Mutating a nanobody against UPF0102 protein EV666_103256

Target, UPF0102 protein EV666_103256 from Hyphomicrobiales: MHGRQRPEHNRHLASGARGNRAETMAAWLLRLKGYRILARRFRAGAGEIDLIAARGDVIAFVEVKARRRRDDAAIAITADKQRRIASAARIWLARHPACADRILRLDAVFIGELSWGGLRDASAWPQHLSDIAPLAL

Starting nanobody (VHH, 119 residues): QVQLQESGGGLVQAGGSLRLSCAASGSIFSNLSIGWYRQAPGKLRELVAAINGDGFALYADSVKGRFTISRDNAKNTVYLQMNSLKAEDTAVYYCNAEDERRPGGEQYWGQGTQVTVSS

The predicted pose of the binder on its target:
């Protein structure tokens, strides 16, 4: 009896507070920068996109990584992960044709374990990196 | 499910202070992430501050150093302390809540409270 169409039917309950907290922190950071969140945990085909966000003419497909900030270089997203993101992005775009003419970007947000703790230096703050890799659509 | 009630708005002279409150009910408060937005007439609604369930805060550059967001879990309330107020801070202030257990879930809004900063 669990074939409901409600959004919560298609979401796993959060299995770890840290993963949900990192994604929530990333969403607030993007909102502070003027983005609107269009989707969270979009799953399609062989891929998943953590956040899809828009600002002006840009649609950003965002990977959220809960790591130390020193580990947040763009090369930390593997070619396989990039292809899976692109696969899900193509499906999302097919379902939202009004967005097809926008500037499409693959972004990352890095969240350190102590970023939310009111920390002692600026390197603990969340970091949003724009256009970290080509998005092969 | 989540109900939010803002209070503490009013008229204040430039340079003055106000404290806004956002009282929440209908969910476990420690699971809520709360943002304060503002909207001036003819302008888009903008986020000015946010606080997560652990008490970590983020601020827009326009208010950093002047506004402080905090939470009191015993009172199920989030506060926005607004100091050194300027005319450009005049707006309706809204609180917005999101349940951190369901990050793709619904956002809940209060009705808003007016802040007016006079010269």
């Amino acid at each position: 009896m669990h074939g409901r169409q409600r959004p919560e039917h298609n979401r796993h309950l959060a299995s770890g507070a840290r993963g949900n907290r990192a994604e929530t922190m990333a969403a607030w950071l993007l909102r502070l920068k003027g983005y609107r969140i269009l989707a969270r945990r979009f799953r399609a085909g062989a891929g998943e996109i953590d956040l899809i966000a828009a600002r002006g003419d840009v649609i950003a497909f965002v990977e959220v990584k809960a790591r130390r900030r020193r580990d947040d270089a763009a090369i930390a997203i593997t070619a396989d992960k990039q292809r899976r993101i692109a696969s899900a992005a193509r499906i999302w775009l097919a379902r939202h044709p009004a967005c097809a003419d926008r500037i499409l970007r693959l972004d990352a947000v890095f969240i350190g374990e102590l970023s939310w703790g009111g920390l002692r230096d600026a390197s603990a703050w969340p970091q949003h990196l724009s256009d970290i890799a080509p998005l092969a659509l | 499910q989540v109900q939010l009630q803002e209070s503490g708005g009013g008229l204040v002279q430039a340079g003055g202070s106000l404290r806004l409150s956002c009282a929440a009910s209908g969910s476990i408060f420690s699971n809520l992430s709360i943002g304060w937005y503002r909207q001036a007439p003819g302008k888009l609604r903008e986020l000015v501050a946010a606080i997560n369930g652990d008490g970590f805060a983020l601020y827009a550059d326009s208010v950093k150093g002047r506004f402080t967001i905090s939470r009191d879990n015993a009172k199920n309330t989030v506060y926005l302390q607004m100091n050194s107020l300027k005319a450009e801070d005049t707006a309706v202030y809204y609180c917005n809540a999101e349940d951190e257990r369901r990050p793709g879930g619904e956002q809940y809004w209060g009705q808003g409270t007016q802040v007016t900063v006079s010269s």

The site lay mainly on a helical face of the target. Target Trp28 was surrounded by nanobody Tyr37, Leu47, Ala50 and Leu58 and hydrogen-bonded to nanobody Ser33. Nanobody Asp54 formed a salt bridge with target Arg21, as nanobody Glu98 did with target Arg31 and Arg40.

All structures and binding effects here were computed, and none was measured. Numbering is sequential along each chain rather than by an antibody scheme, and every mutation was in the nanobody.

1. Leu58Ile + Pro103Ser changed two loops. Leu58 in CDR2 rested against target Trp28, Leu32, Trp125 and Pro126, while Pro103 in CDR3 grazed target Asn20, Glu23, Arg40 and Arg41. Introduced into the starting nanobody, the pair produced essentially no net change in predicted binding, so the original remained the working design. Ile58 traded target Pro126 for Met25, and Ser103 settled against target Arg41. Isoleucine probably preserved the aliphatic character of the contact.

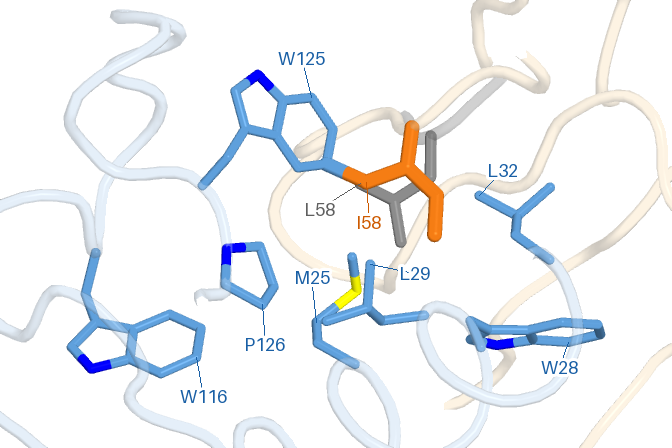
Leu58Ile, with the old side chain gray, the new one orange and target residues, including Met25, Trp28 and Leu32, blue. Here and below, any dashes link polar atoms that lie close in one sampled model; the description keeps to bonds found in a majority of the models.

2. Asn52Arg replaced a CDR2 residue in light contact with target Arg21 and Met25. The prediction was that, should it be made, recognition of the target would deteriorate sharply, and it was dropped. The nanobody could not be placed reliably. A long, positive side chain may have been both crowded and repelled near target Arg21.

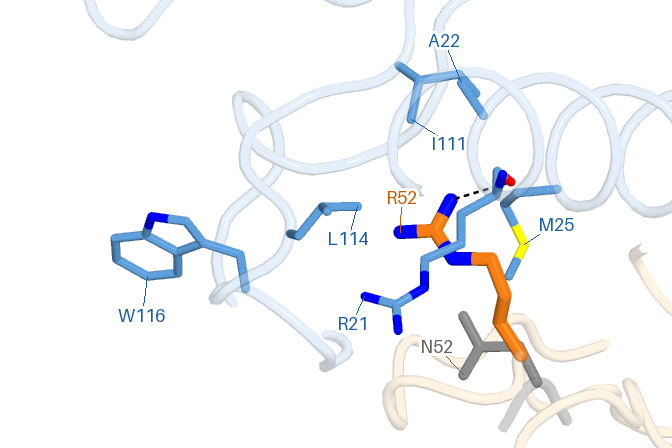
Asn52Arg, with target residues including Arg21, Ala22 and Met25.

3. Gln107Glu altered a CDR3 residue that brushed target Arg31. The mutant was classified as affinity-enhancing in the prediction and became the working design. Glu107 still made only marginal contact with that arginine, so the gain may have come from charge attraction, which needs no close packing.

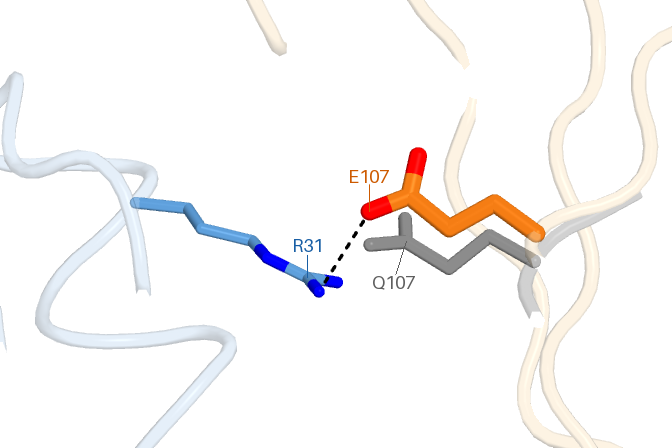
Gln107Glu, with target Arg31.

4. Gly53Asn + Tyr59Gly changed CDR2 residues that lightly touched target Arg21 and Leu32, respectively. When placed in the working design, the pair shifted predicted binding unfavorably and was discarded. Asn53 had no stable target contact, and Gly59 skimmed target Leu32 and Trp125. Removing one glycine and adding another may have disturbed the loop's shape, though neither mutation was tested alone.

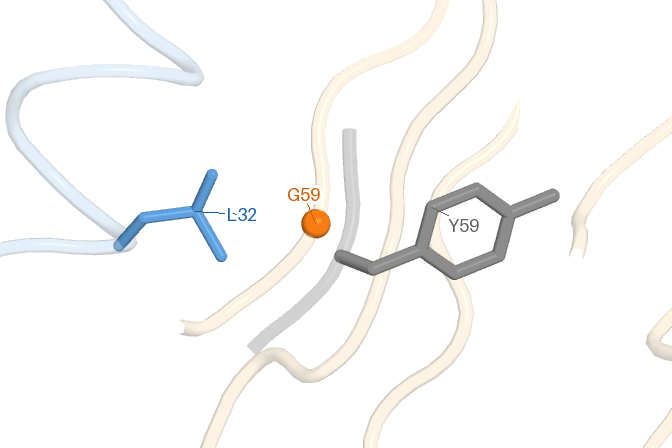
Tyr59Gly, with target Leu32.

5. Gly105Ile added a branched side chain at a CDR3 position with no lasting target contact. Introduced into the working design, it produced little net change in predicted binding and was not kept. Ile105 found no steady partner either, suggesting that this position lay outside the interface.

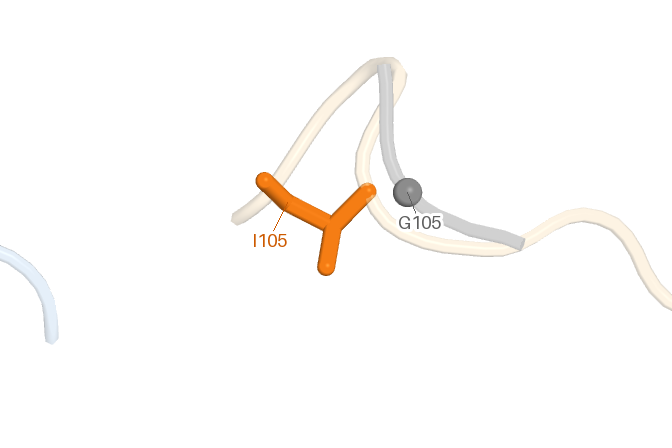
Gly105Ile, with no target residue near enough to be drawn.

6. Glu107Asn replaced the glutamate at the fringe of target Arg31. With this mutation, recognition was expected to deteriorate, so Glu107 stayed. The shorter, neutral Asn107 kept no consistent target contact. Glutamate had now outperformed two neutral amides, supporting a role for its charge.

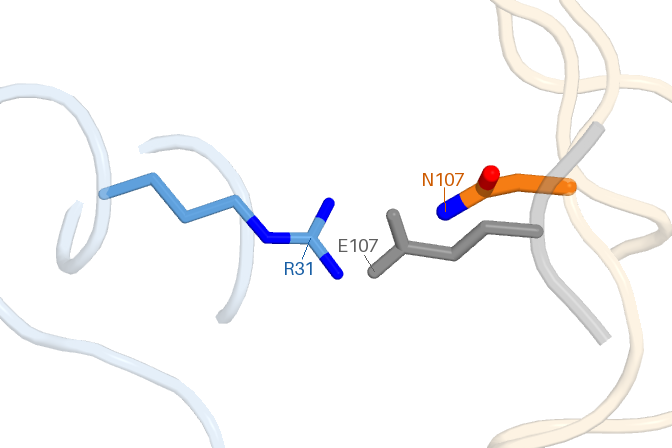
Glu107Asn, with target Arg31.

7. Asp54Glu lengthened the CDR2 side chain that lay against target Arg21 and formed a salt bridge with it. Its computed classification was affinity-reducing, and Asp54 was retained. Glu54 kept both interactions, but the nanobody moved on the target. Accommodating the extra methylene probably compromised the fit elsewhere.

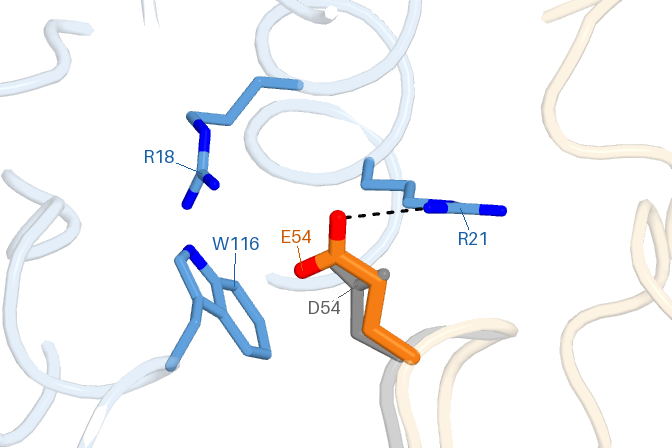
Asp54Glu, with target Arg18, Arg21 and Trp116.

8. Ala50Ile + Gly104Leu enlarged two small residues: Ala50 in CDR2 sat against target Trp28, and Gly104 in CDR3 just reached target Arg40. Placed in the working design, they caused a large unfavorable shift in predicted binding and were rejected. No dependable model of the complex emerged. Ile50 may have crowded the tryptophan, although Leu104 could also have been responsible.

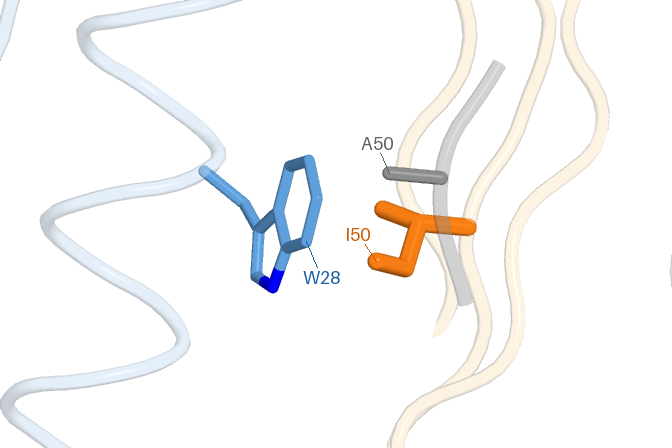
Ala50Ile, with target Trp28.

9. Leu58Phe replaced a leucine that now nestled among target Met25, Trp28, Leu29, Leu32 and Pro126. Its introduction produced a loss in predicted binding, and Leu58 stayed. The mutant's binding geometry was uncertain. Although this patch was hydrophobic, a flat, rigid ring probably matched its shape less well than leucine did.

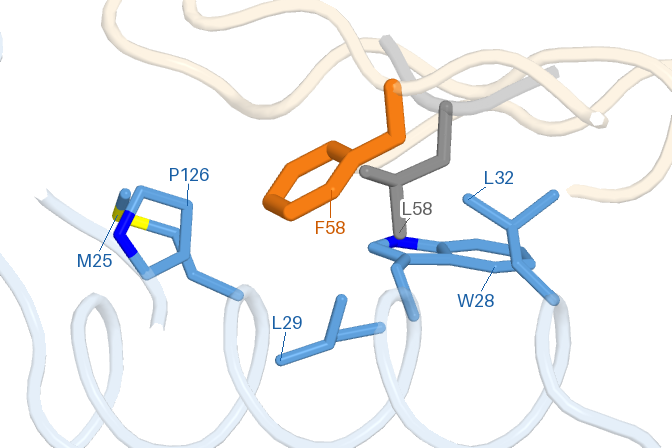
Leu58Phe, with target Met25, Trp28, Leu29, Leu32 and Pro126.

10. Ala50Trp + Gly53Trp put indole rings where Ala50 met target Trp28 and Gly53 grazed target Arg21. Were both made, recognition was predicted to deteriorate, so neither was kept. The new contacts could not be assigned with confidence. As in trial 8, limited room at position 50 was a plausible cause, but the second mutation prevented a firm attribution.

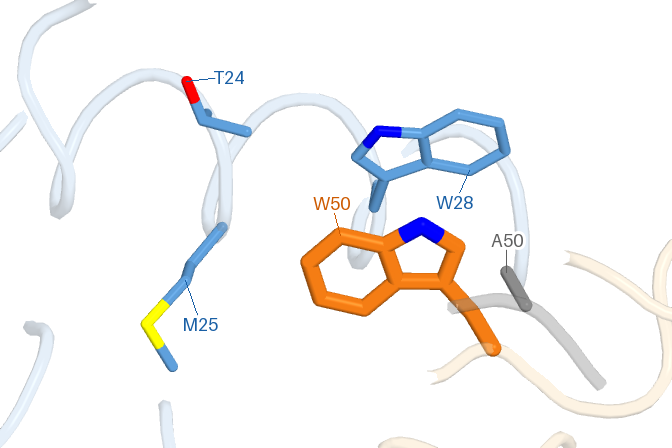
Ala50Trp, with target Thr24, Met25 and Trp28.

11. Phe56Tyr + Leu58Tyr changed two CDR2 residues. Phe56 now leaned on target Met25, and Leu58 occupied the patch described in trial 9. The mutant was classified as strongly affinity-reducing in the prediction and was set aside. It had no trustworthy placement on the target. Tyr58 was the likelier culprit, since phenylalanine alone had been unfavorable there and a buried hydroxyl can add a further cost, but Tyr56 was not ruled out.

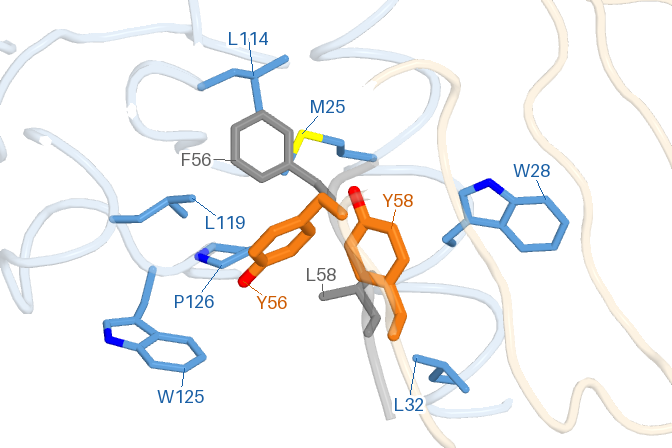
Phe56Tyr + Leu58Tyr, with target residues including Met25, Trp28, Leu32 and Trp125.

12. Ser33Ala removed the hydroxyl from the CDR1 residue hydrogen-bonded to target Trp28. When placed in the working design, it shifted modelled binding very unfavorably and was discarded. No well-defined complex was obtained. So large an effect from losing one oxygen suggested that the hydrogen bond helped anchor the interface.

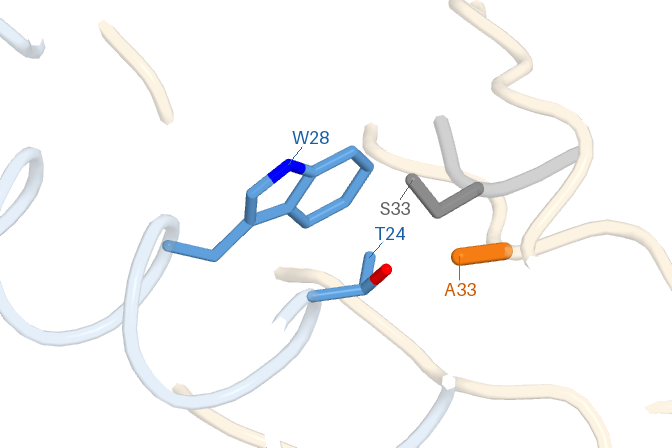
Ser33Ala, with target Thr24 and Trp28.

13. Ser33Met + Gly35Leu replaced the same serine along with a CDR1 glycine in faint contact with target Trp28. Together they produced a large loss in predicted binding and were dropped. The nanobody's position was again unresolved. Losing the hydroxyl could have been enough, and added bulk near the tryptophan may also have contributed.

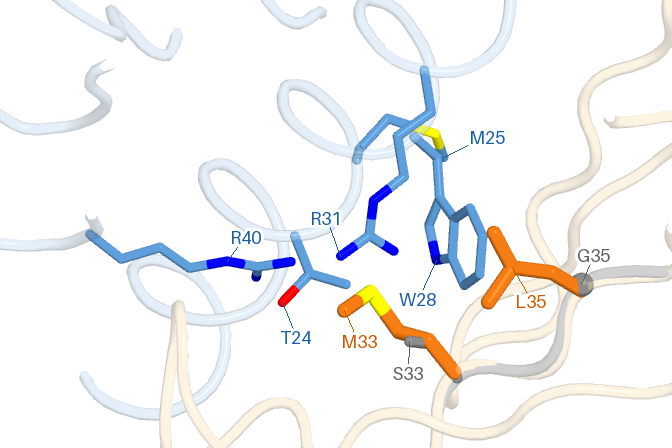
Ser33Met + Gly35Leu laid onto the earlier design's pose, with target residues including Thr24, Trp28 and Arg31.

14. Phe56Gly + Arg101Glu removed the ring resting on target Met25 and reversed the charge of a CDR3 residue that brushed target Asn20. With both made, recognition was predicted to improve, and they joined Glu107 in the working design. Gly56 and Glu101 touched those respective partners only lightly, while nanobody Pro103 gained packing against target Arg41. A more negative CDR3 may have suited this arginine-rich site, but neither mutation could be credited separately.

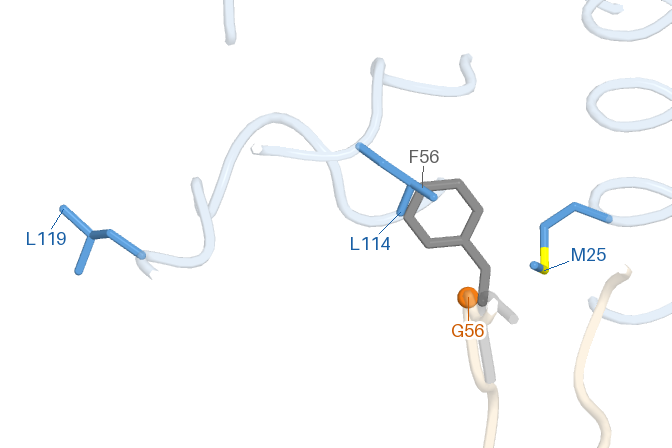
Phe56Gly, with target Met25, Leu114 and Leu119.

15. Leu58Phe was tried in this new background, where Leu58 still contacted target Met25, Trp28, Leu29, Leu32 and Pro126. Its computed classification was strongly affinity-reducing, so leucine remained. Phe58 held on to target Met25, Trp28 and Leu32 but lost Leu29 and Pro126. The ring seemed a poor match even with nearby Phe56 gone.

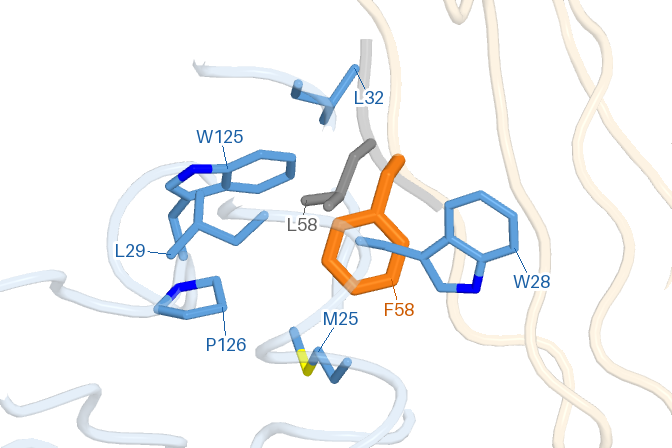
Leu58Phe, with target residues including Met25, Trp28, Leu29, Leu32 and Pro126.

16. Asn52Thr changed a residue that by now sat against target Met25. When placed in the working design, it shifted predicted binding favorably and was carried forward. Thr52 contacted target Thr24 as well as Met25. Its compact, methyl-bearing side chain probably fitted the helix better than asparagine or the much longer arginine.

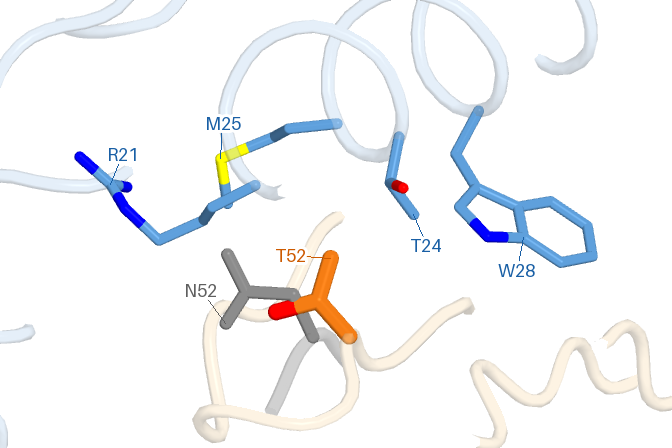
Asn52Thr, with target Arg21, Thr24, Met25 and Trp28.

17. Ser33Tyr replaced a serine that now both pressed against target Trp28 and hydrogen-bonded to it. Introduced into the working design, it produced a large loss in predicted binding and was rejected. No reliable binding arrangement was found. Tyrosine retained a hydroxyl, but its ring presumably held that group too far out to substitute for serine's.

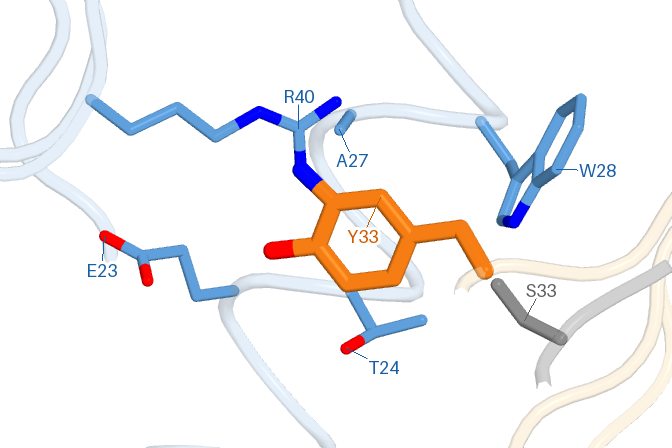
Ser33Tyr, with target residues including Thr24, Ala27 and Trp28.

The best design overall came from trial 16 and carried Asn52Thr + Phe56Gly + Arg101Glu + Gln107Glu. Its predicted binding was far better than that of the starting nanobody, and its interface was modelled with moderate confidence.

Final nanobody: QVQLQESGGGLVQAGGSLRLSCAASGSIFSNLSIGWYRQAPGKLRELVAAITGDGGALYADSVKGRFTISRDNAKNTVYLQMNSLKAEDTAVYYCNAEDEERPGGEEYWGQGTQVTVSS

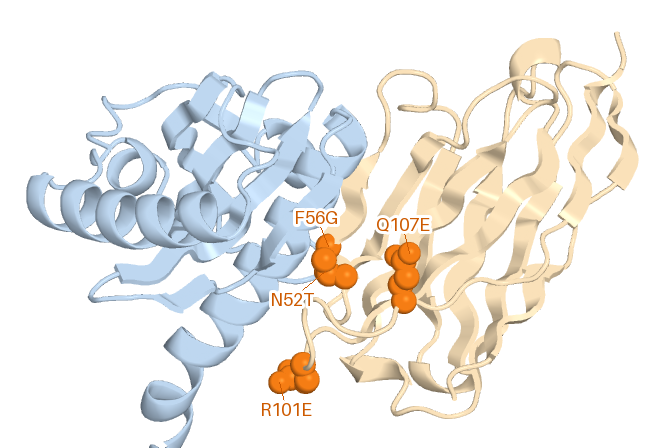
The final complex, with the target pale blue, the nanobody pale orange and side chains that differ from the start as orange spheres.

The predictions favored a binder that fitted closely around target Trp28. On the nanobody, this meant a small hydrogen-bonding serine at 33, probably a small residue at 50, and an aliphatic side chain such as leucine at 58. Framework Tyr37 and Leu47 completed the enclosure but were never varied. Compact Thr52 suited target Thr24 and Met25, and the ring at nanobody position 56 was dispensable, at least alongside Arg101Glu.

Around this core, the predictions favored acidic residues facing an arginine-rich surface: aspartate rather than glutamate at 54 for target Arg21, and glutamate at 107 near target Arg31. In the final model, nanobody Glu98 still bridged target Arg31 and Arg40, and Glu100 lay against target Thr24. Nanobody Glu101 hydrogen-bonded to target Asn20, and Pro103 rested on target Arg40 and Arg41. The predictions argued against replacing Ser33, placing an aromatic ring at 58 or arginine at 52, and, less certainly, adding bulk at 50.